Interviewer: What is the target?

Designer: A PylC N-terminal domain-containing protein from Bacteroidota, possibly just one domain of it. The binder is a nanobody.

Interviewer: Here are the sequences, each numbered sequentially, with no antibody numbering scheme.

Target: MNILITAANSAEAHRLKNQLNTENIILGDYLELPAFMLKSANMIRLPNPISLSYTHEMLTLCLDKEIKKVYALREEELTNLVKAEQLFGEYGIEVVHGS

Starting nanobody: QVQLQESGGGLVQAGGSLTLSCAVSGLTFSRSITGWFRQAPGKEREFVAAIFVRDGYAYYTDSVKGRFTISRDNAKNTVFLQMNSLKPEDTAVYYCAAISISGGRSLRKPSDAEYWGQGTQVTVSS

Predicted complex (target, then binder):
């Protein structure tokens, strides 16, 4: 079981990772990440929220990475994912409200 | 009892087209991810394409993007793979595969599949 925290470029994402205090955390960002961050097995590039297929791109990524819980820290990400909360739930993925 | 029945394989010249079909029974089709893998002689079975059957969203391995299109017909419980601009490298046995969405996984690796068809041969001559 893995947890995705978005906005990996932000201090907020890293504080949340520390607060959750678990080993199964993947960080990611749709904005560009430095190459040294992407060398970590727990750091990934995310789909851009303006994509017309953003919801299914995120769903597919979550299923590929066995992610069961998503903390969407950027407003544009959360706005899209909350609309799809029931769909994600059908695949066993929780979209966490609030950051 | 779940059954996946492929059809539509055959011999085709390079640059040609084929359409594969996979009829699904015994599974709640709309609650599945269904797709195609292929196995060339001497190679491991590899992912080709899959579709979220309810929504129609499709995803592909890079080497077939733009040439292959996966689709489904929910009334017929059937998934199709339209293969265009075929190359000799596409020669393989093509297998239909499926997974229930309740498993919480995508269909991307052979180990992800819960159900398999028996396969249909596609041969692309140069």
């Amino acid at each position: 079981m893995n947890i995705l925290i978005t906005a990996a470029n932000s201090a907020e994402a890293h504080r949340l990772k520390n607060q959750l205090n678990t080993e199964n955390i993947i960080l990611g960002d749709y904005l560009e990440l430095p190459a040294f961050m992407l060398k970590s097995a727990n750091m990934i590039r995310l789909p851009n929220p303006i994509s017309l297929s953003y919801t299914h791109e995120m769903l597919t990524l979550c299923l590929d990475k066995e992610i069961k819980k998503v903390y969407a820290l950027r407003e544009e990400e959360l706005t899209n994912l909350v609309k799809a909360e029931q769909l994600f739930g059908e695949y066993g993925i929780e979209v966490v409200h609030g950051s | 009892q779940v059954q996946l029945q492929e059809s539509g394989g055959g011999l085709v010249q390079a640059g040609g087209s084929l359409t594969l079909s996979c009829a699904v029974s015994g599974l709640t089709f709309s609650r599945s991810i269904t797709g195609w893998f292929r196995q060339a002689p001497g190679k491991e079975r590899e992912f080709v394409a899959a579709i979220f059957v309810r929504d129609g969203y499709a995803y592909y391995t890079d080497s077939v993007k733009g040439r292959f299109t996966i689709s489904r017909d929910n009334a017929k419980n059937t998934v199709f793979l339209q293969m265009n601009s075929l190359k000799p490298e596409d020669t393989a046995v093509y297998y239909c595969a499926a997974i229930s969405i309740s498993g919480g996984r995508s269909l991307r690796k052979p180990s992800d599949a819960e159900y398999w068809g028996q396969g249909t041969q596609v041969t692309v001559s140069s």

Where does the nanobody sit?

Designer: On a mostly helical patch. In CDR2, its Phe52 lies against the target's Leu59, Thr60, Leu63 and Tyr91. Its Ile33 in CDR1 and Ile101 in CDR3 also rest on Tyr91, while its Arg54 and Arg108 form salt bridges with the target's Glu90 and Asp64, respectively. Nothing here is measured: the structures are computed, and each effect is judged by how a prediction model rates the interface.

Interviewer: Each mutant is compared with the parent sequence, the best nanobody so far. What does S106G in CDR3 do?

Designer: Predicted affinity increases, and the mutant becomes the parent sequence. Ser106 packs against the target's Leu63 and Asp64 and hydrogen-bonds to Asp64, whereas glycine only grazes Leu63. Lost contacts don't explain a gain, though glycine may let the loop relax.

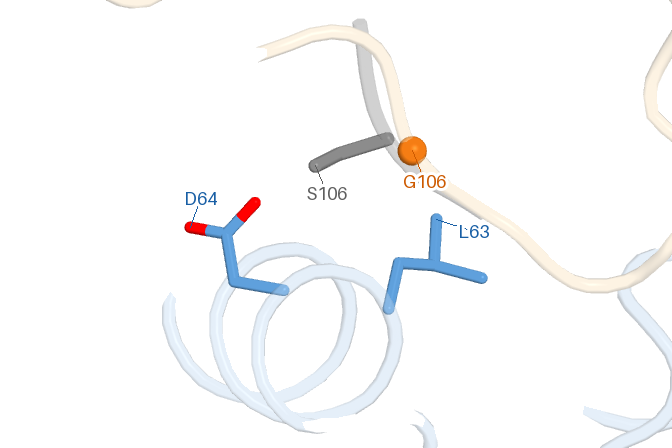
S106G beside the target's Leu63 and Asp64, with the old side chain gray, the new one orange and target residues blue. Here and below, any dashes link polar atoms that lie close in one sampled model; a bond that most other predictions lack is treated as absent in the text.

Interviewer: And G104D with G106L, in the same loop?

Designer: Predicted affinity decreases sharply. The model cannot place this mutant reliably, so the backbone hydrogen bond from Gly104 to the target's Lys68 can't be followed. Replacing both glycines may crowd or stiffen the loop, but neither swap can be blamed alone.

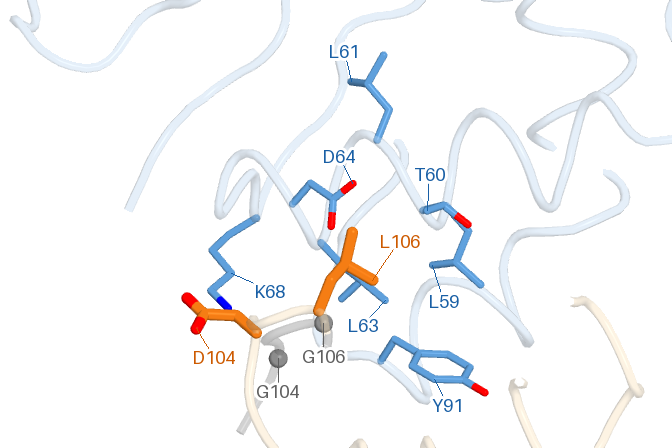
G104D and G106L laid onto the parent's pose, near the target's Leu63, Asp64, Lys68 and Tyr91.

Interviewer: What about Y57T in CDR2?

Designer: It brings a large decrease in predicted affinity. Tyr57 lies against the target's Ser53 and His56, and with threonine no dependable pose emerges. The short side chain probably can't cover the same surface as the ring.

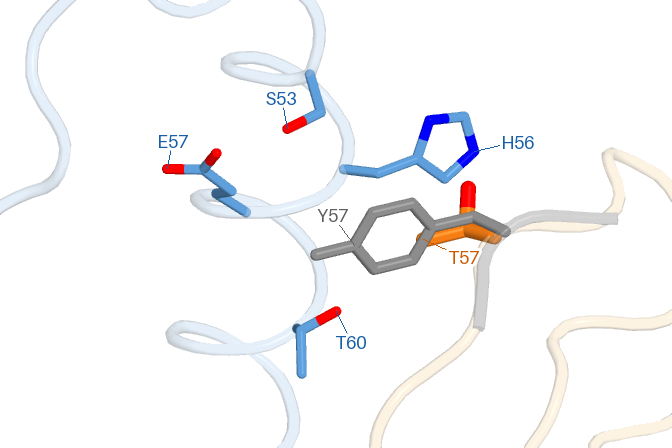
Y57T laid onto the parent's pose, with the target's Ser53, His56, Glu57 and Thr60.

Interviewer: How does R105S in CDR3 fare?

Designer: Predicted affinity decreases. Arg105 only brushes the target's Leu63 and Glu66, and serine brushes Leu63 and Lys68. Such faint contacts explain little, but losing a positive charge near Glu66 may matter.

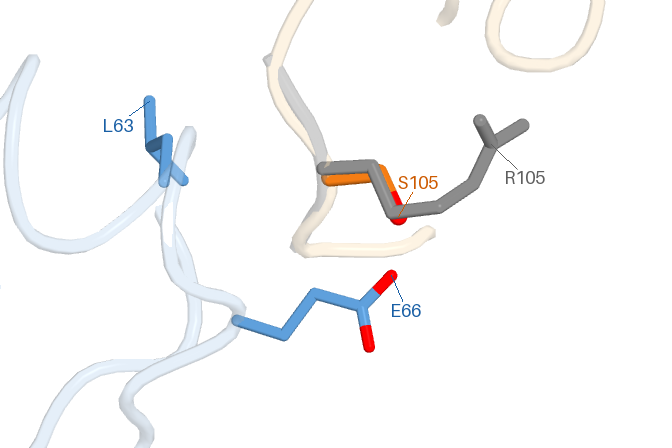
R105S with the target's Leu63 and Glu66.

Interviewer: And G104W?

Designer: The prediction is for a decrease in affinity. Tryptophan keeps the backbone bond to the target's Lys68 and adds packing on Tyr91 and Gly92, but the nanobody's Phe52 loses the target's Thr60. The big ring may nudge the rest of the interface.

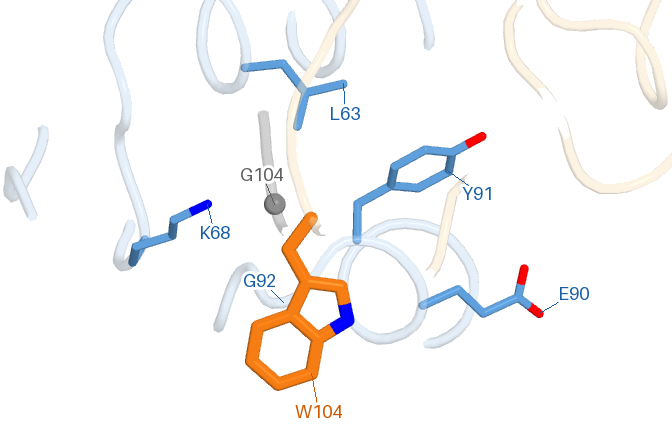
G104W among the target's Leu63, Lys68, Glu90, Tyr91 and Gly92.

Interviewer: What happens with D55E in CDR2?

Designer: Predicted affinity increases, so this swap is carried forward. Asp55 packs against and hydrogen-bonds to the target's His56. Glutamate, one carbon longer, still rests on His56 but reaches Leu87 and hydrogen-bonds to Tyr91 instead. That reach seems to outweigh sitting near the target's Glu90, which is also negative.

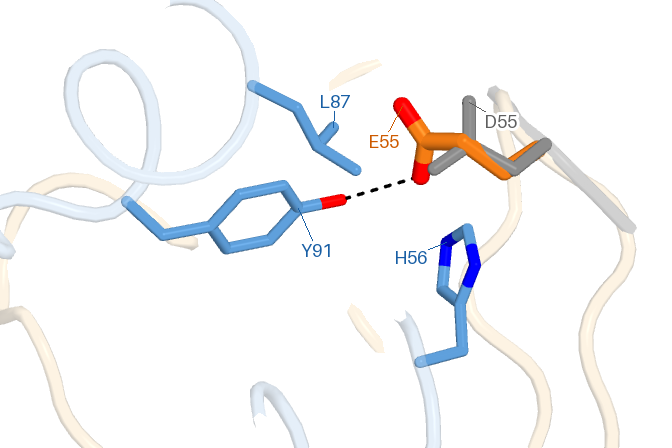
D55E with the target's His56, Leu87 and Tyr91.

Interviewer: And nearby F52D?

Designer: Predicted affinity decreases steeply. In the parent sequence, Phe52 touches the target's His56, Leu59, Leu63 and Tyr91, while the mutant has no trustworthy pose. A small, charged side chain is presumably a poor match for that largely hydrophobic surface.

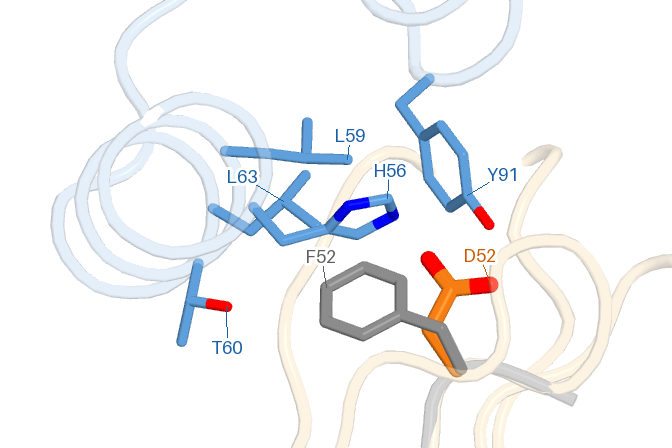
F52D laid onto the parent's pose, facing the target's His56, Leu59, Leu63 and Tyr91.

Interviewer: What does I101L in CDR3 do?

Designer: It decreases predicted affinity. Both side chains rest on the target's Tyr91, so the contacts offer no explanation. Isoleucine branches closer to the backbone, which might suit the loop better.

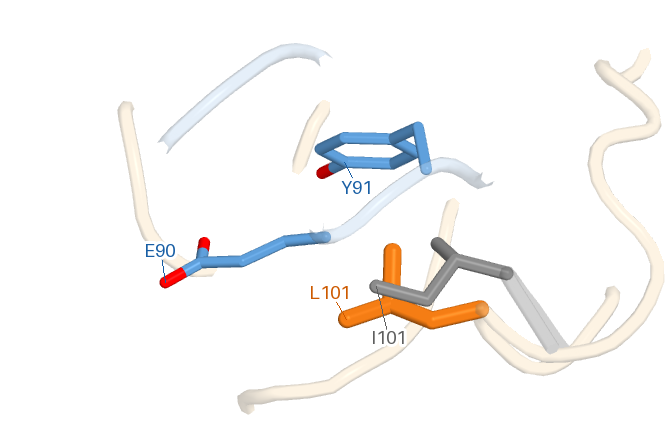
I101L beside the target's Glu90 and Tyr91.

Interviewer: How about G104R?

Designer: Predicted affinity is essentially unchanged, and the parent sequence stays. Arginine retains the backbone bond to the target's Lys68 and lies on Tyr91 and Gly92, but the nanobody's Glu55 loses its hydrogen bond to Tyr91. Gain and loss may cancel.

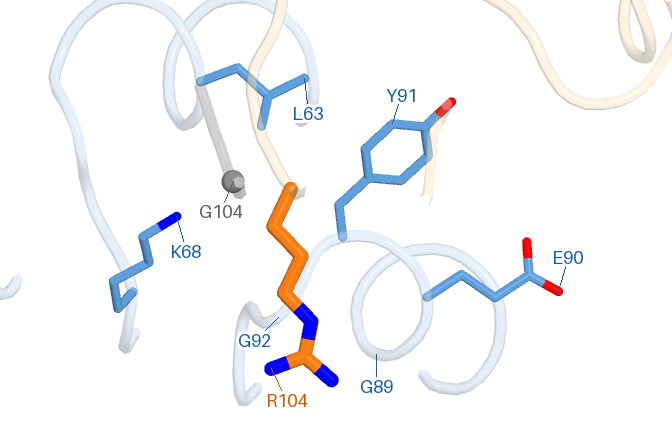
G104R near the target's Lys68, Glu90, Tyr91 and Gly92.

Interviewer: And R105Y?

Designer: Here predicted affinity decreases. Arg105 skims the target's Leu63, Glu66 and Lys68, while tyrosine skims only Leu63 and Lys68. As with serine, Glu66 drops out, suggesting that charge matters more than bulk.

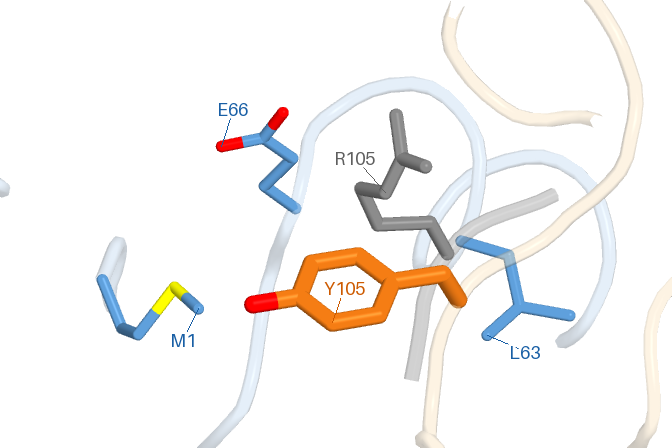
R105Y with the target's Met1, Leu63 and Glu66.

Interviewer: What about R105L together with R108N, both in CDR3?

Designer: The decrease in predicted affinity is large, and the nanobody docks differently. Arg108's salt bridge to the target's Asp64 is gone, and Asn108 hydrogen-bonds to Ser51, Glu57 and the backbone of Leu52. Leu105 makes only glancing contact with Glu57. Removing both positive charges may release the loop from Asp64 and Glu66, though the swaps' effects can't be separated.

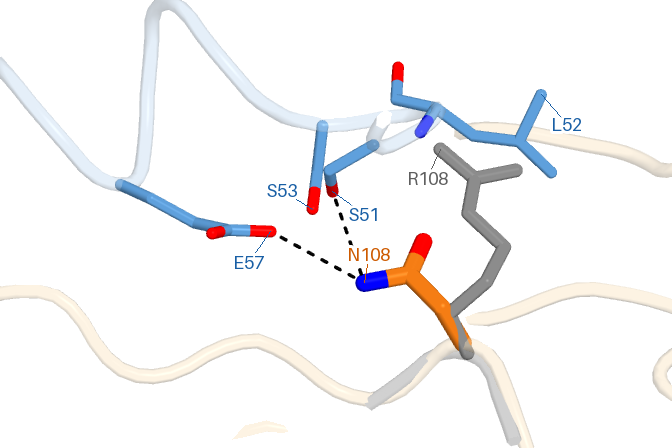
R108N near the target's Ser51, Leu52, Ser53 and Glu57, with the old binder laid onto the new pose.

Interviewer: And F52Q in CDR2?

Designer: Predicted affinity again decreases greatly, and the model settles on no convincing pose. Glutamine is neutral, so aspartate's charge is probably not the whole problem. The target's Leu59, Leu63 and Tyr91 seem to need a broad hydrophobic partner like Phe52.

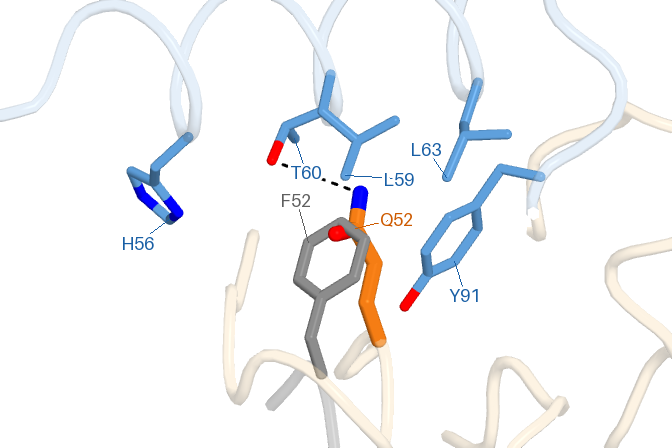
F52Q with the target's His56, Leu59, Leu63 and Tyr91.

Interviewer: What does D112R in CDR3 do?

Designer: An increase in affinity is predicted, and the swap joins the parent sequence. Asp112 has no lasting contact with the target, whereas arginine forms a salt bridge with its Glu66. A long, positive side chain plausibly suits this acidic edge better than a short, negative one.

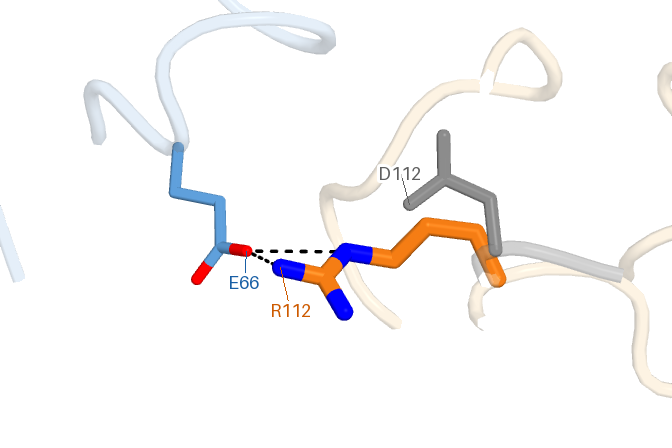
D112R with the target's Glu66.

Interviewer: And G103R in that loop?

Designer: Predicted affinity holds about level, so the swap isn't kept. Gly103 grazes the target's Lys68, and arginine finds no consistent partner. Extra positive charge apparently does little without an acid to pair with.

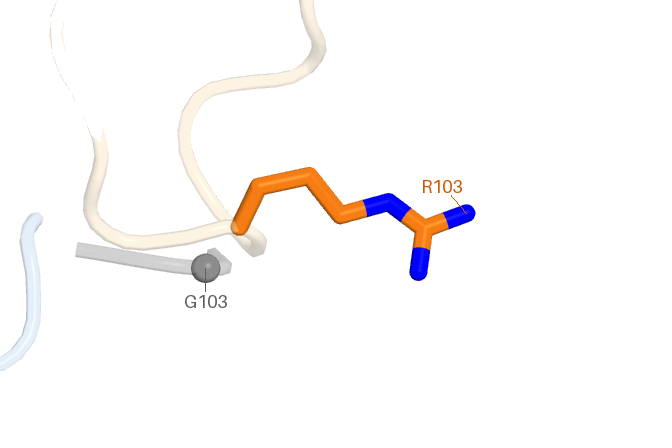
G103R, with no target residue close enough to be drawn.

Interviewer: How does Y59H in CDR2 fare with G104L?

Designer: Together they decrease predicted affinity. His59 rests on the target's Thr60, as Tyr59 does. Gly104 only lightly touches the target in this parent, while leucine makes the backbone bond to Lys68 and packs against Tyr91 and Gly92. However, the nanobody's Glu55 loses packing on the target's His56, and its Tyr57 on Ser53. Either swap could be responsible.

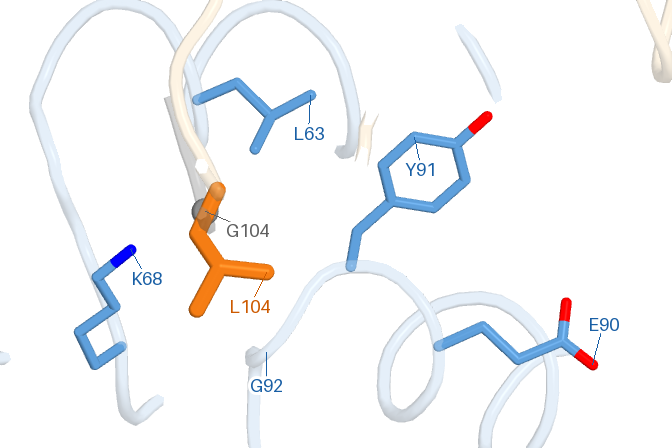
G104L among the target's Leu63, Lys68, Glu90, Tyr91 and Gly92.

Interviewer: And Y59D with G106S?

Designer: Predicted affinity increases, and both swaps are kept. Where Tyr59 only packs against the target's Thr60, Asp59 also hydrogen-bonds to Thr60 and His56. Gly106 skims the target's Leu63 and Asp64, whereas Ser106 packs against both, hydrogen-bonds to Asp64 and makes a backbone-to-backbone bond with Leu63.

Elsewhere, the nanobody's Tyr57 gains the target's Leu59, and its Arg112 bonds to the backbone of Asp64. Its Phe52 loses His56 and Thr60, and its Glu55 loses His56. The new hydrogen bonds may outweigh that lost packing, but the credit belongs to the pair, especially as glycine beats serine in the starting nanobody.

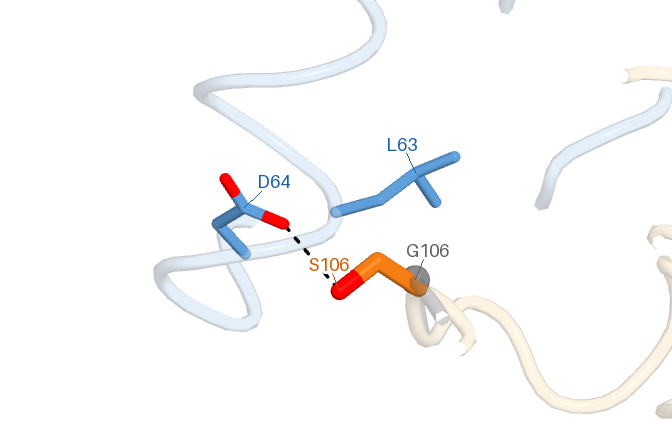
G106S beside the target's Leu63 and Asp64.

Interviewer: Which design is best overall?

Designer: That mutant. It carries D55E, Y59D and D112R, with position 106 back to serine. Its predicted affinity is far above the starting nanobody's, and the interface is modelled with confidence.

Final nanobody: QVQLQESGGGLVQAGGSLTLSCAVSGLTFSRSITGWFRQAPGKEREFVAAIFVREGYADYTDSVKGRFTISRDNAKNTVFLQMNSLKPEDTAVYYCAAISISGGRSLRKPSRAEYWGQGTQVTVSS

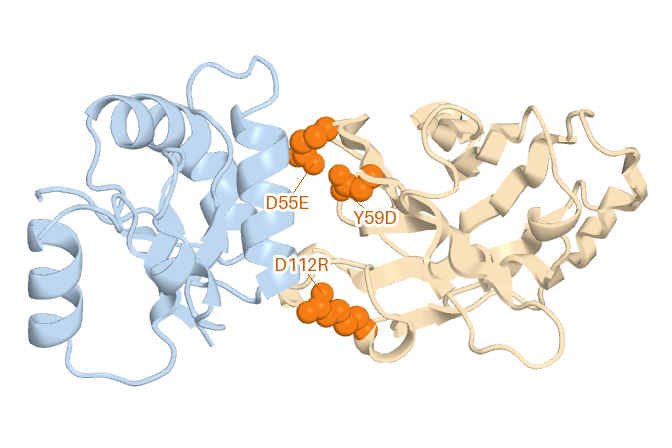
The whole final complex, with the target pale blue, the binder pale orange and side chains that differ from the start as orange spheres.

Interviewer: So what does this target want from a binder?

Designer: The predictions favor a hydrophobic center: the nanobody's Phe52 on the target's Leu59, Leu63 and Tyr91, Tyr57 on His56 and Leu59, and Ile101 on Tyr91. Around it, they favor Glu55 reaching the target's Tyr91, and Asp59 bonding to His56 and Thr60 when paired with Ser106 at Asp64. Arginines suit the target's acids, with 108 at Asp64, 105 and 112 at Glu66, and the untested 54 at Glu90.

They argue against polar replacements for Phe52, shortening Tyr57 to threonine, leucine at 101, and stripping positive charge from CDR3. Glycine is enough at 104, where the bond to the target's Lys68 comes from the backbone and added side-chain packing brings no predicted gain.